The target is the DUF2000 domain-containing protein from Xenorhabdus.

Target sequence: MNDKKCVLVIDKDLPLGVIANTVAVLTLSLGKAHPELVGNNIKNRDGGEHLGITRIPIPILAGTAREIKEIRAQLQSHVTLIDFSNLAKSTKSYEDYSNMLEAASEDSIEYLGIAVYGDKKIIIKQTGNMKLIR

Starting minibinder sequence: SEEIEKLMYIDEEDAPEDVKDKLEVLEDRLEELGIDVSDLEVDIDSIEVEKLDEEEVKKILKQIKKEIDAKEGFSGKIIQEGPYDFEVSLTKKN

Modelled complex:
Amino acid sequence: MNDKKCVLVIDKDLPLGVIANTVAVLTLSLGKAHPELVGNNIKNRDGGEHLGITRIPIPILAGTAREIKEIRAQLQSHVTLIDFSNLAKSTKSYEDYSNMLEAASEDSIEYLGIAVYGDKKIIIKQTGNMKLIR
Amino acid sequence: SEEIEKLMYIDEEDAPEDVKDKLEVLEDRLEELGIDVSDLEVDIDSIEVEKLDEEEVKKILKQIKKEIDAKEGFSGKIIQEGPYDFEVSLTKKN
Repeated sequence: MNDKKCVLVIDKDLPLGVIANTVAVLTLSLGKAHPELVGNNIKNRDGGEHLGITRIPIPILAGTAREIKEIRAQLQSHVTLIDFSNLAKSTKSYEDYSNMLEAASEDSIEYLGIAVYGDKKIIIKQTGNMKLIR
Repeated sequence: SEEIEKLMYIDEEDAPEDVKDKLEVLEDRLEELGIDVSDLEVDIDSIEVEKLDEEEVKKILKQIKKEIDAKEGFSGKIIQEGPYDFEVSLTKKN
């Protein structure tokens, strides 16, 4: 885990609510793909139980749709990569999303954001020049 | 024509271990561009992370800028937007 890094890259031009939703969807999928990233439950001093949360930082980087697509192409075969696209955003059910994605050419897909998790240096090389969303 | 390449951003929220990793990646990227960083006074791989405070990072980046500037056709730039927020870029003349 110390040799691993996680970052999200989100289209900075999206409305705040869309950015927040995109982050939420991506991190949900990341937690399923890598359940070890979620820590154990913790009892506070009074015995109240707190469900586990992320063990690692998850910086959210500001990018453009173009940059996100380029980073996805470079990293997808080297790290865990989850994407959230216009196809996912525009559909009302997972079945509709699945049908649209199965019919889509890769070049036609536009991404609102990605989550990447894997080797630190590979991820830093592609994302380390990017600023946090502020 | 001139090309600007943003090489690395070191953020106030980076843990010292992450800062070290970023400096190492920055070194690798410079070598890929043909910029020899072997003359740095400090060996980034051997730096103890506890020594990577703002002042030490700034010192290392100034040395890196010097090496970029020494390479014909390149000009380095360090922008500091706060006490610890560093953006490292270069301009390449074609």

All structures and outcomes below reflect how a prediction model sees the interface, and none is a laboratory measurement.

The first candidate carries V25W, in the binder's first helix, where Val25 rests against the target's helical residues Lys121, Ile124 and Lys125. The swap is strongly disfavored by the calculation. The binder can no longer be placed reliably on the target, probably because a site that fits a compact valine has no room for an indole ring. The starting design remains the running best.

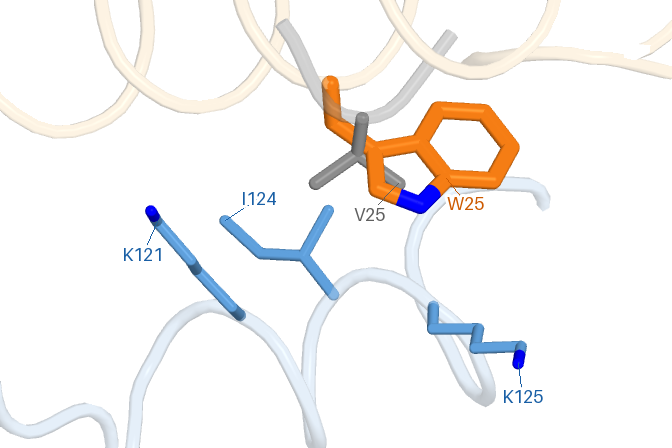
V25W beside target Lys121, Ile124 and Lys125, with the old side chain in gray, the new one in orange and target residues in blue. Here and below, any dashes link polar atoms that lie close in one sampled model; the text goes by what most predictions agree on, which may be fewer bonds.

The next candidate combines K22P and E87R. Binder Lys22, in the first helix, touches target Ile124, while Glu87, in the third strand, forms a salt bridge with target Lys131. Together the swaps are predicted to diminish binding sharply, and neither is kept. No dependable bound arrangement emerges. Proline may distort the helix and arginine may repel the target lysine, but their effects cannot be separated.

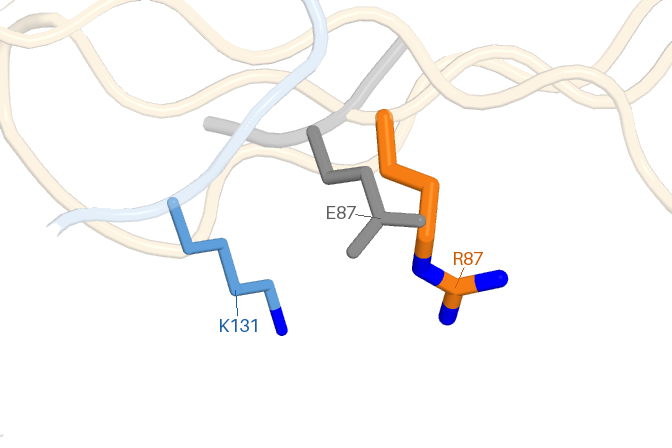
E87R near target Lys131, with the variant laid onto the earlier design's pose.

D11M replaces a binder loop aspartate that pairs with target Arg134. The calculation favors this candidate, which becomes the running best. Met11 lies against target Leu132, and binder Glu13 now touches that leucine and takes over the salt bridge to Arg134. The likely benefit is that the loop gains nonpolar contact while the arginine still has an acidic partner.

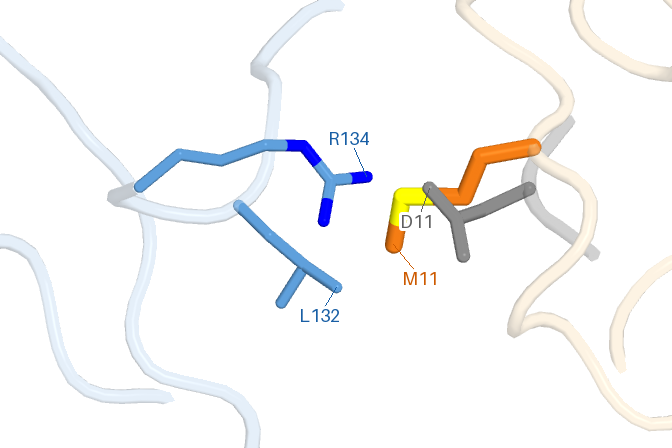
D11M with target Leu132 and Arg134.

In the binder's first helix, E32Q alters a glutamate that forms a salt bridge with target Lys125. Predicted binding diminishes, so Glu32 stays. The glutamine only grazes Lys125, although binder Asp18 gains a salt bridge to target Lys5. Since glutamine is nearly the same size as glutamate, the missing charge is the probable cause.

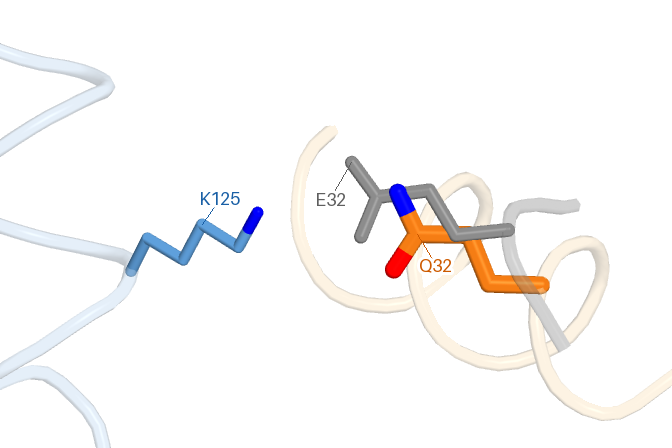
E32Q next to target Lys125.

M8I and E32N are then tried together. Met8, in the binder's first strand, sits against target Ile124 and Gly128, and binder Glu32 still pairs with target Lys125. This candidate is disfavored and set aside. Ile8 keeps only the Gly128 contact, Asn32 has no lasting partner, and binder Val25 loses its packing against target Lys121 and Ile124, though some contacts form elsewhere. Losing the charge at position 32 may again matter, as may the shorter reach of isoleucine.

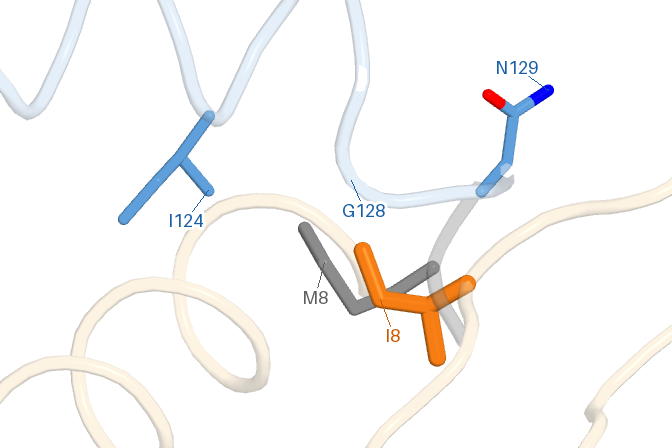
M8I among target Ile124, Gly128 and Asn129.

Another candidate joins A15T to D21V. Binder Ala15 is a loop residue with no consistent target contact, whereas Asp21, in the first helix, lies against target Lys120 and pairs with its charge. The combination is predicted to boost binding and becomes the running best. Thr15 just brushes Lys120, but Val21 nestles among target Lys120, Lys121 and Ile124. Binder Asp14 also gains a salt bridge to target Lys5, while binder Glu13 and Glu24 lose theirs. Valine plausibly suits the nonpolar surface formed by the isoleucine and the lysine stems, although neither swap is tested alone.

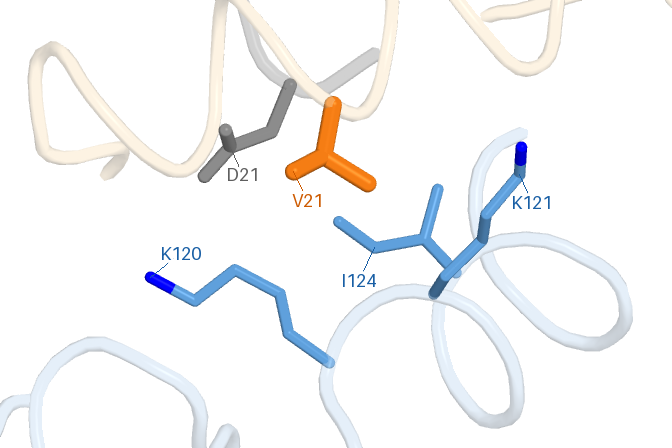
D21V with target Lys120, Lys121 and Ile124.

L7N and E13Q change residues at the fringe of the interface. Leu7, in the binder's first strand, skims target Asn129, and loop residue Glu13 now only grazes target Pro57, Pro59 and Leu132. The calculation strongly disfavors the pair, and it is dropped. Gln13 settles against Leu132 and Asn7 remains marginal, but binder Lys6 loses its backbone hydrogen bond to Asn129, and binder Glu87 its packing against target Lys131. Asparagine is a poor strand former and may unsettle this edge, though the glutamine could also contribute.

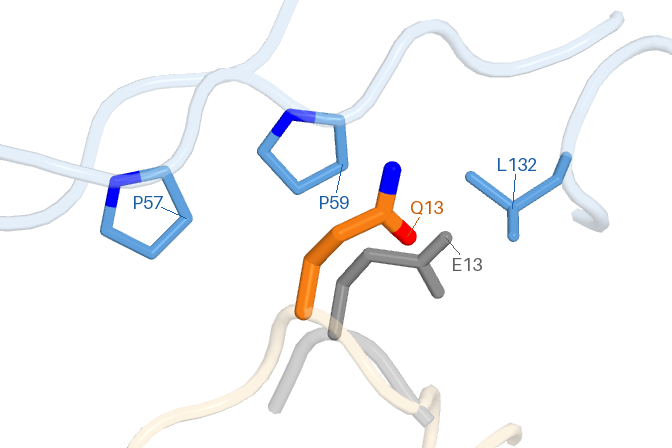
E13Q near target Pro57, Pro59 and Leu132.

The same lightly engaged glutamate is swapped in E13W, accompanied by D18L. Asp18, in the binder's first helix, forms salt bridges with target Lys5 and Lys120 and rests against the latter. Binding is predicted to diminish greatly, leaving the running best unchanged. Trp13 meets target Leu132 and Leu18 meets target Lys120 and Ile124, but the salt bridges from position 18 vanish, as does that between binder Asp14 and target Lys5. Added nonpolar contact seems a poor exchange for this charge pairing, although the bulk of tryptophan may share the blame.

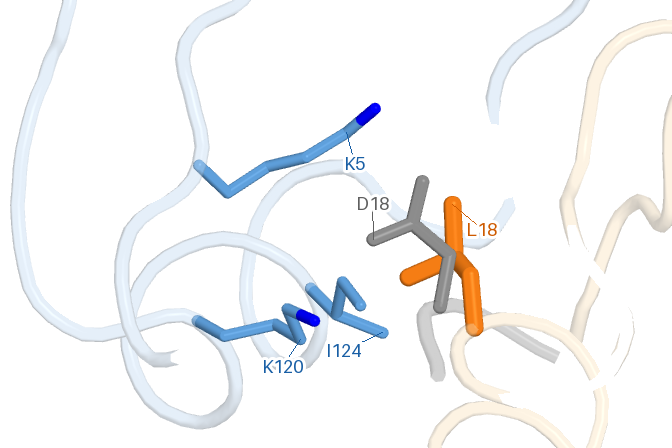
D18L with target Lys5, Lys120 and Ile124.

M8D and D18A come next, replacing binder Met8, which touches target Gly128, and the aspartate that bridges target Lys5 and Lys120. This candidate is heavily disfavored and is discarded. The prediction finds no convincing placement for the binder. A carboxylate at position 8 would probably be costly to bury, and alanine cannot pair with the lysines, so either swap could be responsible.

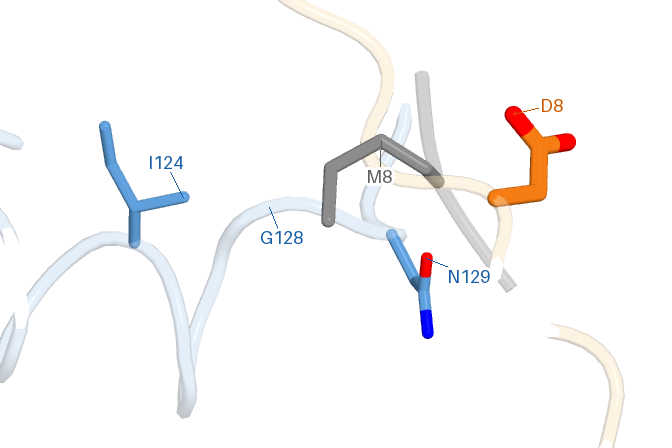
M8D beside target Ile124, Gly128 and Asn129.

Y9N acts on the binder's first strand. Tyr9 makes a backbone-to-backbone hydrogen bond with target Gly128, lies along target Asn129, Met130 and Lys131, and hydrogen bonds to target Arg134. Predicted binding is essentially unchanged, and the running best keeps its tyrosine. Asn9 preserves the Gly128 bond and the Asn129 contact, and adds a hydrogen bond to the Met130 backbone. The aromatic ring thus appears dispensable, perhaps because the new polar contact offsets its loss.

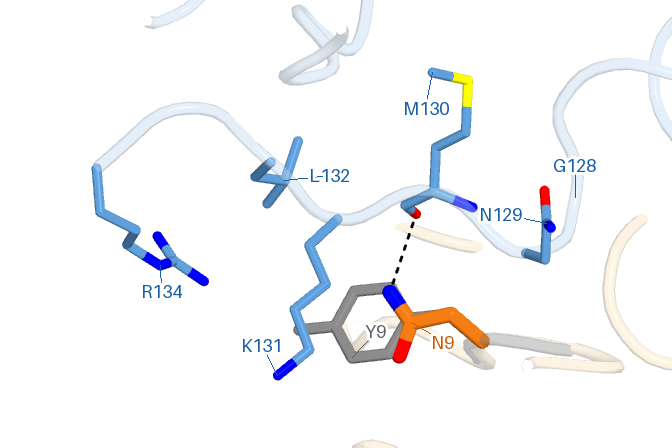
Y9N along target Gly128 to Leu132, with Arg134 also drawn.

The following candidate repeats Y9N and adds M11T. Binder Tyr9 has the contacts just described, and Met11 by now touches target Pro59, Leu61 and Leu132. The pair is favored by the calculation, and both swaps enter the running best. Asn9 holds the bond to target Gly128 and hydrogen bonds to the backbone of target Asn129, while Thr11 touches only Leu132. Nearby, binder Glu12 pairs with target Arg134, and binder Glu13 settles onto Pro59 and Leu132. Because Y9N alone is neutral, threonine makes the difference, at least alongside Asn9. A smaller uncharged residue may cover Leu132 while letting its loop neighbors approach.

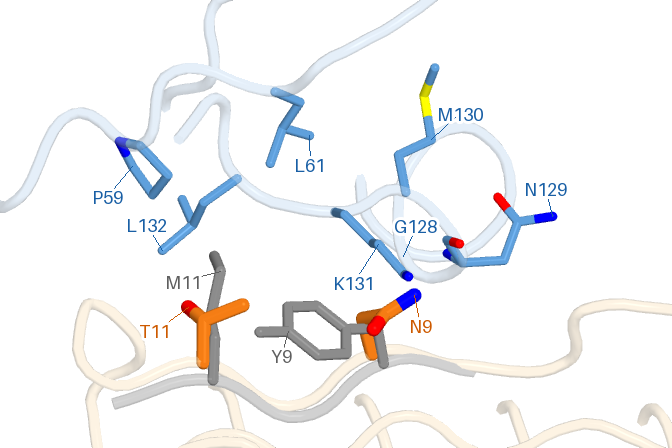
Y9N and M11T with target Pro59, Leu61 and Gly128 to Leu132.

K6R exchanges one basic residue for another in the binder's first strand, where the Lys6 backbone hydrogen bonds to target Asn129. The calculation is indifferent to the swap, which is not adopted. Arg6 retains that bond, as is reasonable for a main-chain interaction, and binder Glu87 loses its packing against target Lys131 at no evident cost.

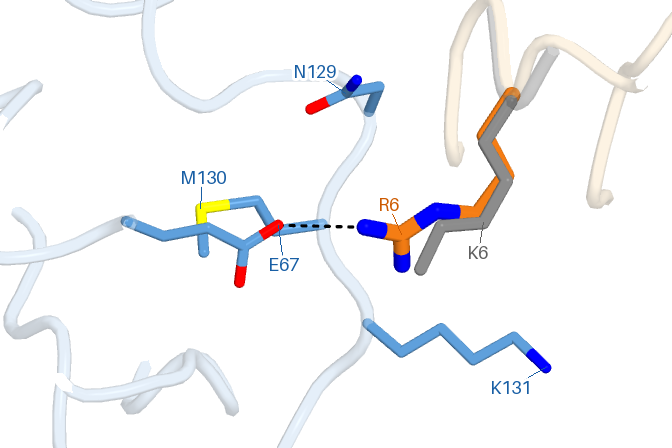
K6R near target Glu67, Asn129, Met130 and Lys131.

K6Q and L7Y alter adjacent binder residues, of which Lys6 bonds through its backbone to target Asn129 and Leu7 scarcely reaches it. The swaps are predicted to diminish binding and are left behind. Gln6 touches Asn129 without the hydrogen bond, Tyr7 adds no substantial contact, and binder Met8 slips off target Ile124. This suggests a shift of the strand, which either swap might cause.

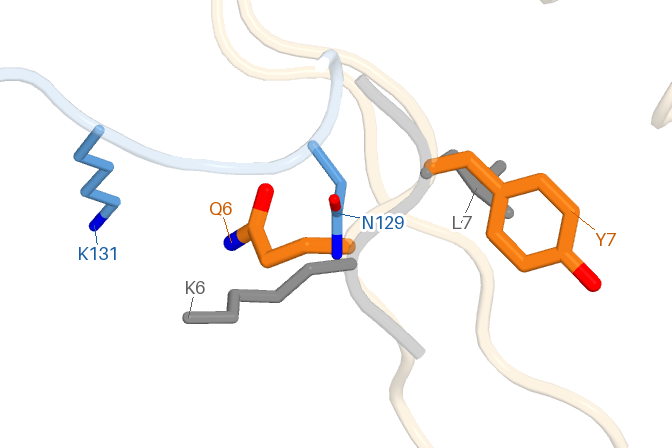
K6Q and L7Y with target Asn129 and Lys131.

K6R is then paired with I60T. Binder Lys6 still bonds to target Asn129, while Ile60, in the second helix, has no persistent contact with the target. The calculation favors this candidate, making it the running best. Arg6 keeps the original bond, adds another to the Asn129 backbone and lies against target Lys131. Binder Asn9 trades its bond to Asn129 for bonds to target Lys131 and the Met130 backbone. Since K6R alone is neutral, I60T appears to matter, by itself or with the arginine, but Thr60 does not engage the target and the contacts do not explain how it acts.

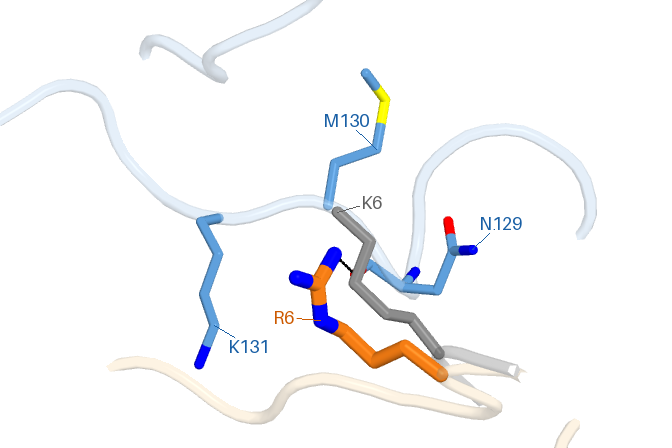
K6R beside target Asn129, Met130 and Lys131.

E13M and G76A change binder Glu13, which rests on target Pro59 and Leu132, and Gly76, a second-strand residue with no regular target partner. Predicted binding stays about level, and neither swap is retained. Met13 covers the same target residues, and Ala76 remains unengaged. In this background, position 13 seems to supply packing more than charge.

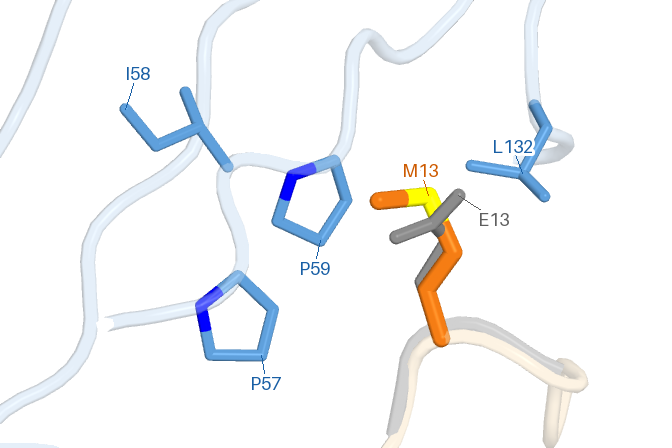
E13M with target Pro57, Ile58, Pro59 and Leu132.

F74L and G76A both fall in the binder's second strand, where neither Phe74 nor Gly76 holds a contact with the target. The calculation shows no real preference, so the running best stands. The new residues likewise stay out of the interface, which probably explains the tolerance, although binder Asn9 loses its hydrogen bond to target Lys131.

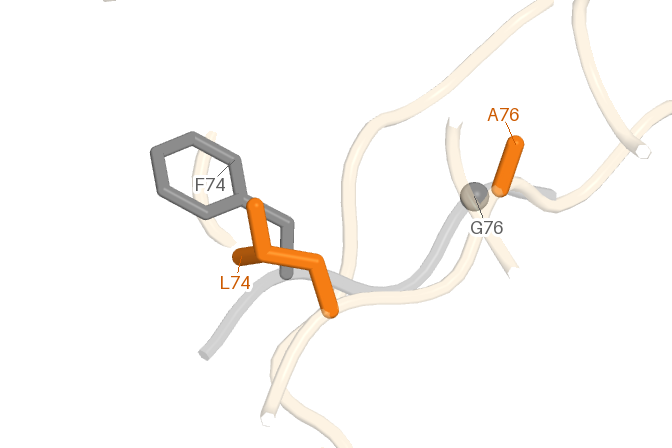
F74L and G76A, with no target residue near enough to be drawn.

The best design overall is therefore the candidate that adds K6R and I60T. It differs from the start by K6R, Y9N, D11T (by way of methionine), A15T, D21V and I60T. The calculation strongly favors it over the starting design, and its interface is predicted with confidence.

Final sequence: SEEIERLMNITEEDTPEDVKVKLEVLEDRLEELGIDVSDLEVDIDSIEVEKLDEEEVKKTLKQIKKEIDAKEGFSGKIIQEGPYDFEVSLTKKN

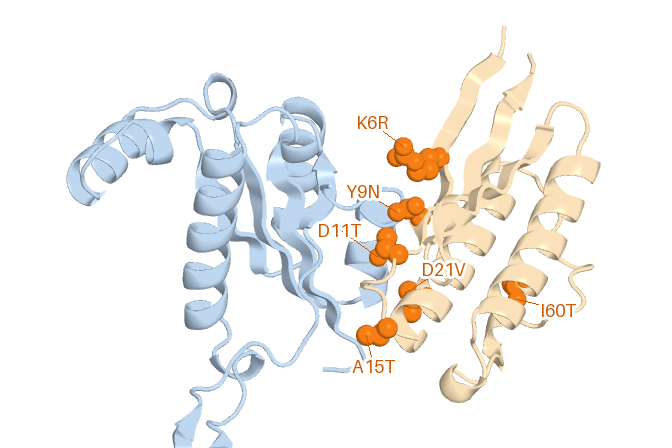
The whole final complex, with the target in pale blue, the binder in pale orange and side chains that differ from the start as orange spheres.

Against this target, the predictions favor a binder strand that hydrogen bonds along the target loop from Gly128 to Lys131. Binder positions 6 and 9 carry this pairing, with arginine or lysine accepted at 6 and asparagine or tyrosine at 9. They also favor modestly sized nonpolar side chains around target Ile124, supplied by binder Met8, Val21 and Val25, and an uncharged residue at binder position 11, preferably threonine alongside Asn9, against target Leu132.

Around these contacts, the favored design answers the target's positive charges with acids. Binder Asp14 and Asp18 meet target Lys5, Asp18 also meets Lys120, Asp28 meets Lys121, Glu87 meets Lys131, and Glu12 and Asp85 meet Arg134. Glutamate is also preferred to glutamine at binder position 32, although its salt bridge is not among the final contacts.

The predictions argue most directly against great bulk at binder position 25 and a neutral amide at 32. With less certainty, because the swaps come in pairs, they also argue against removing Asp18, replacing Leu7 or Met8, placing glutamine at 6 or glutamine or tryptophan at 13, putting proline in the first helix, and reversing the charge at 87.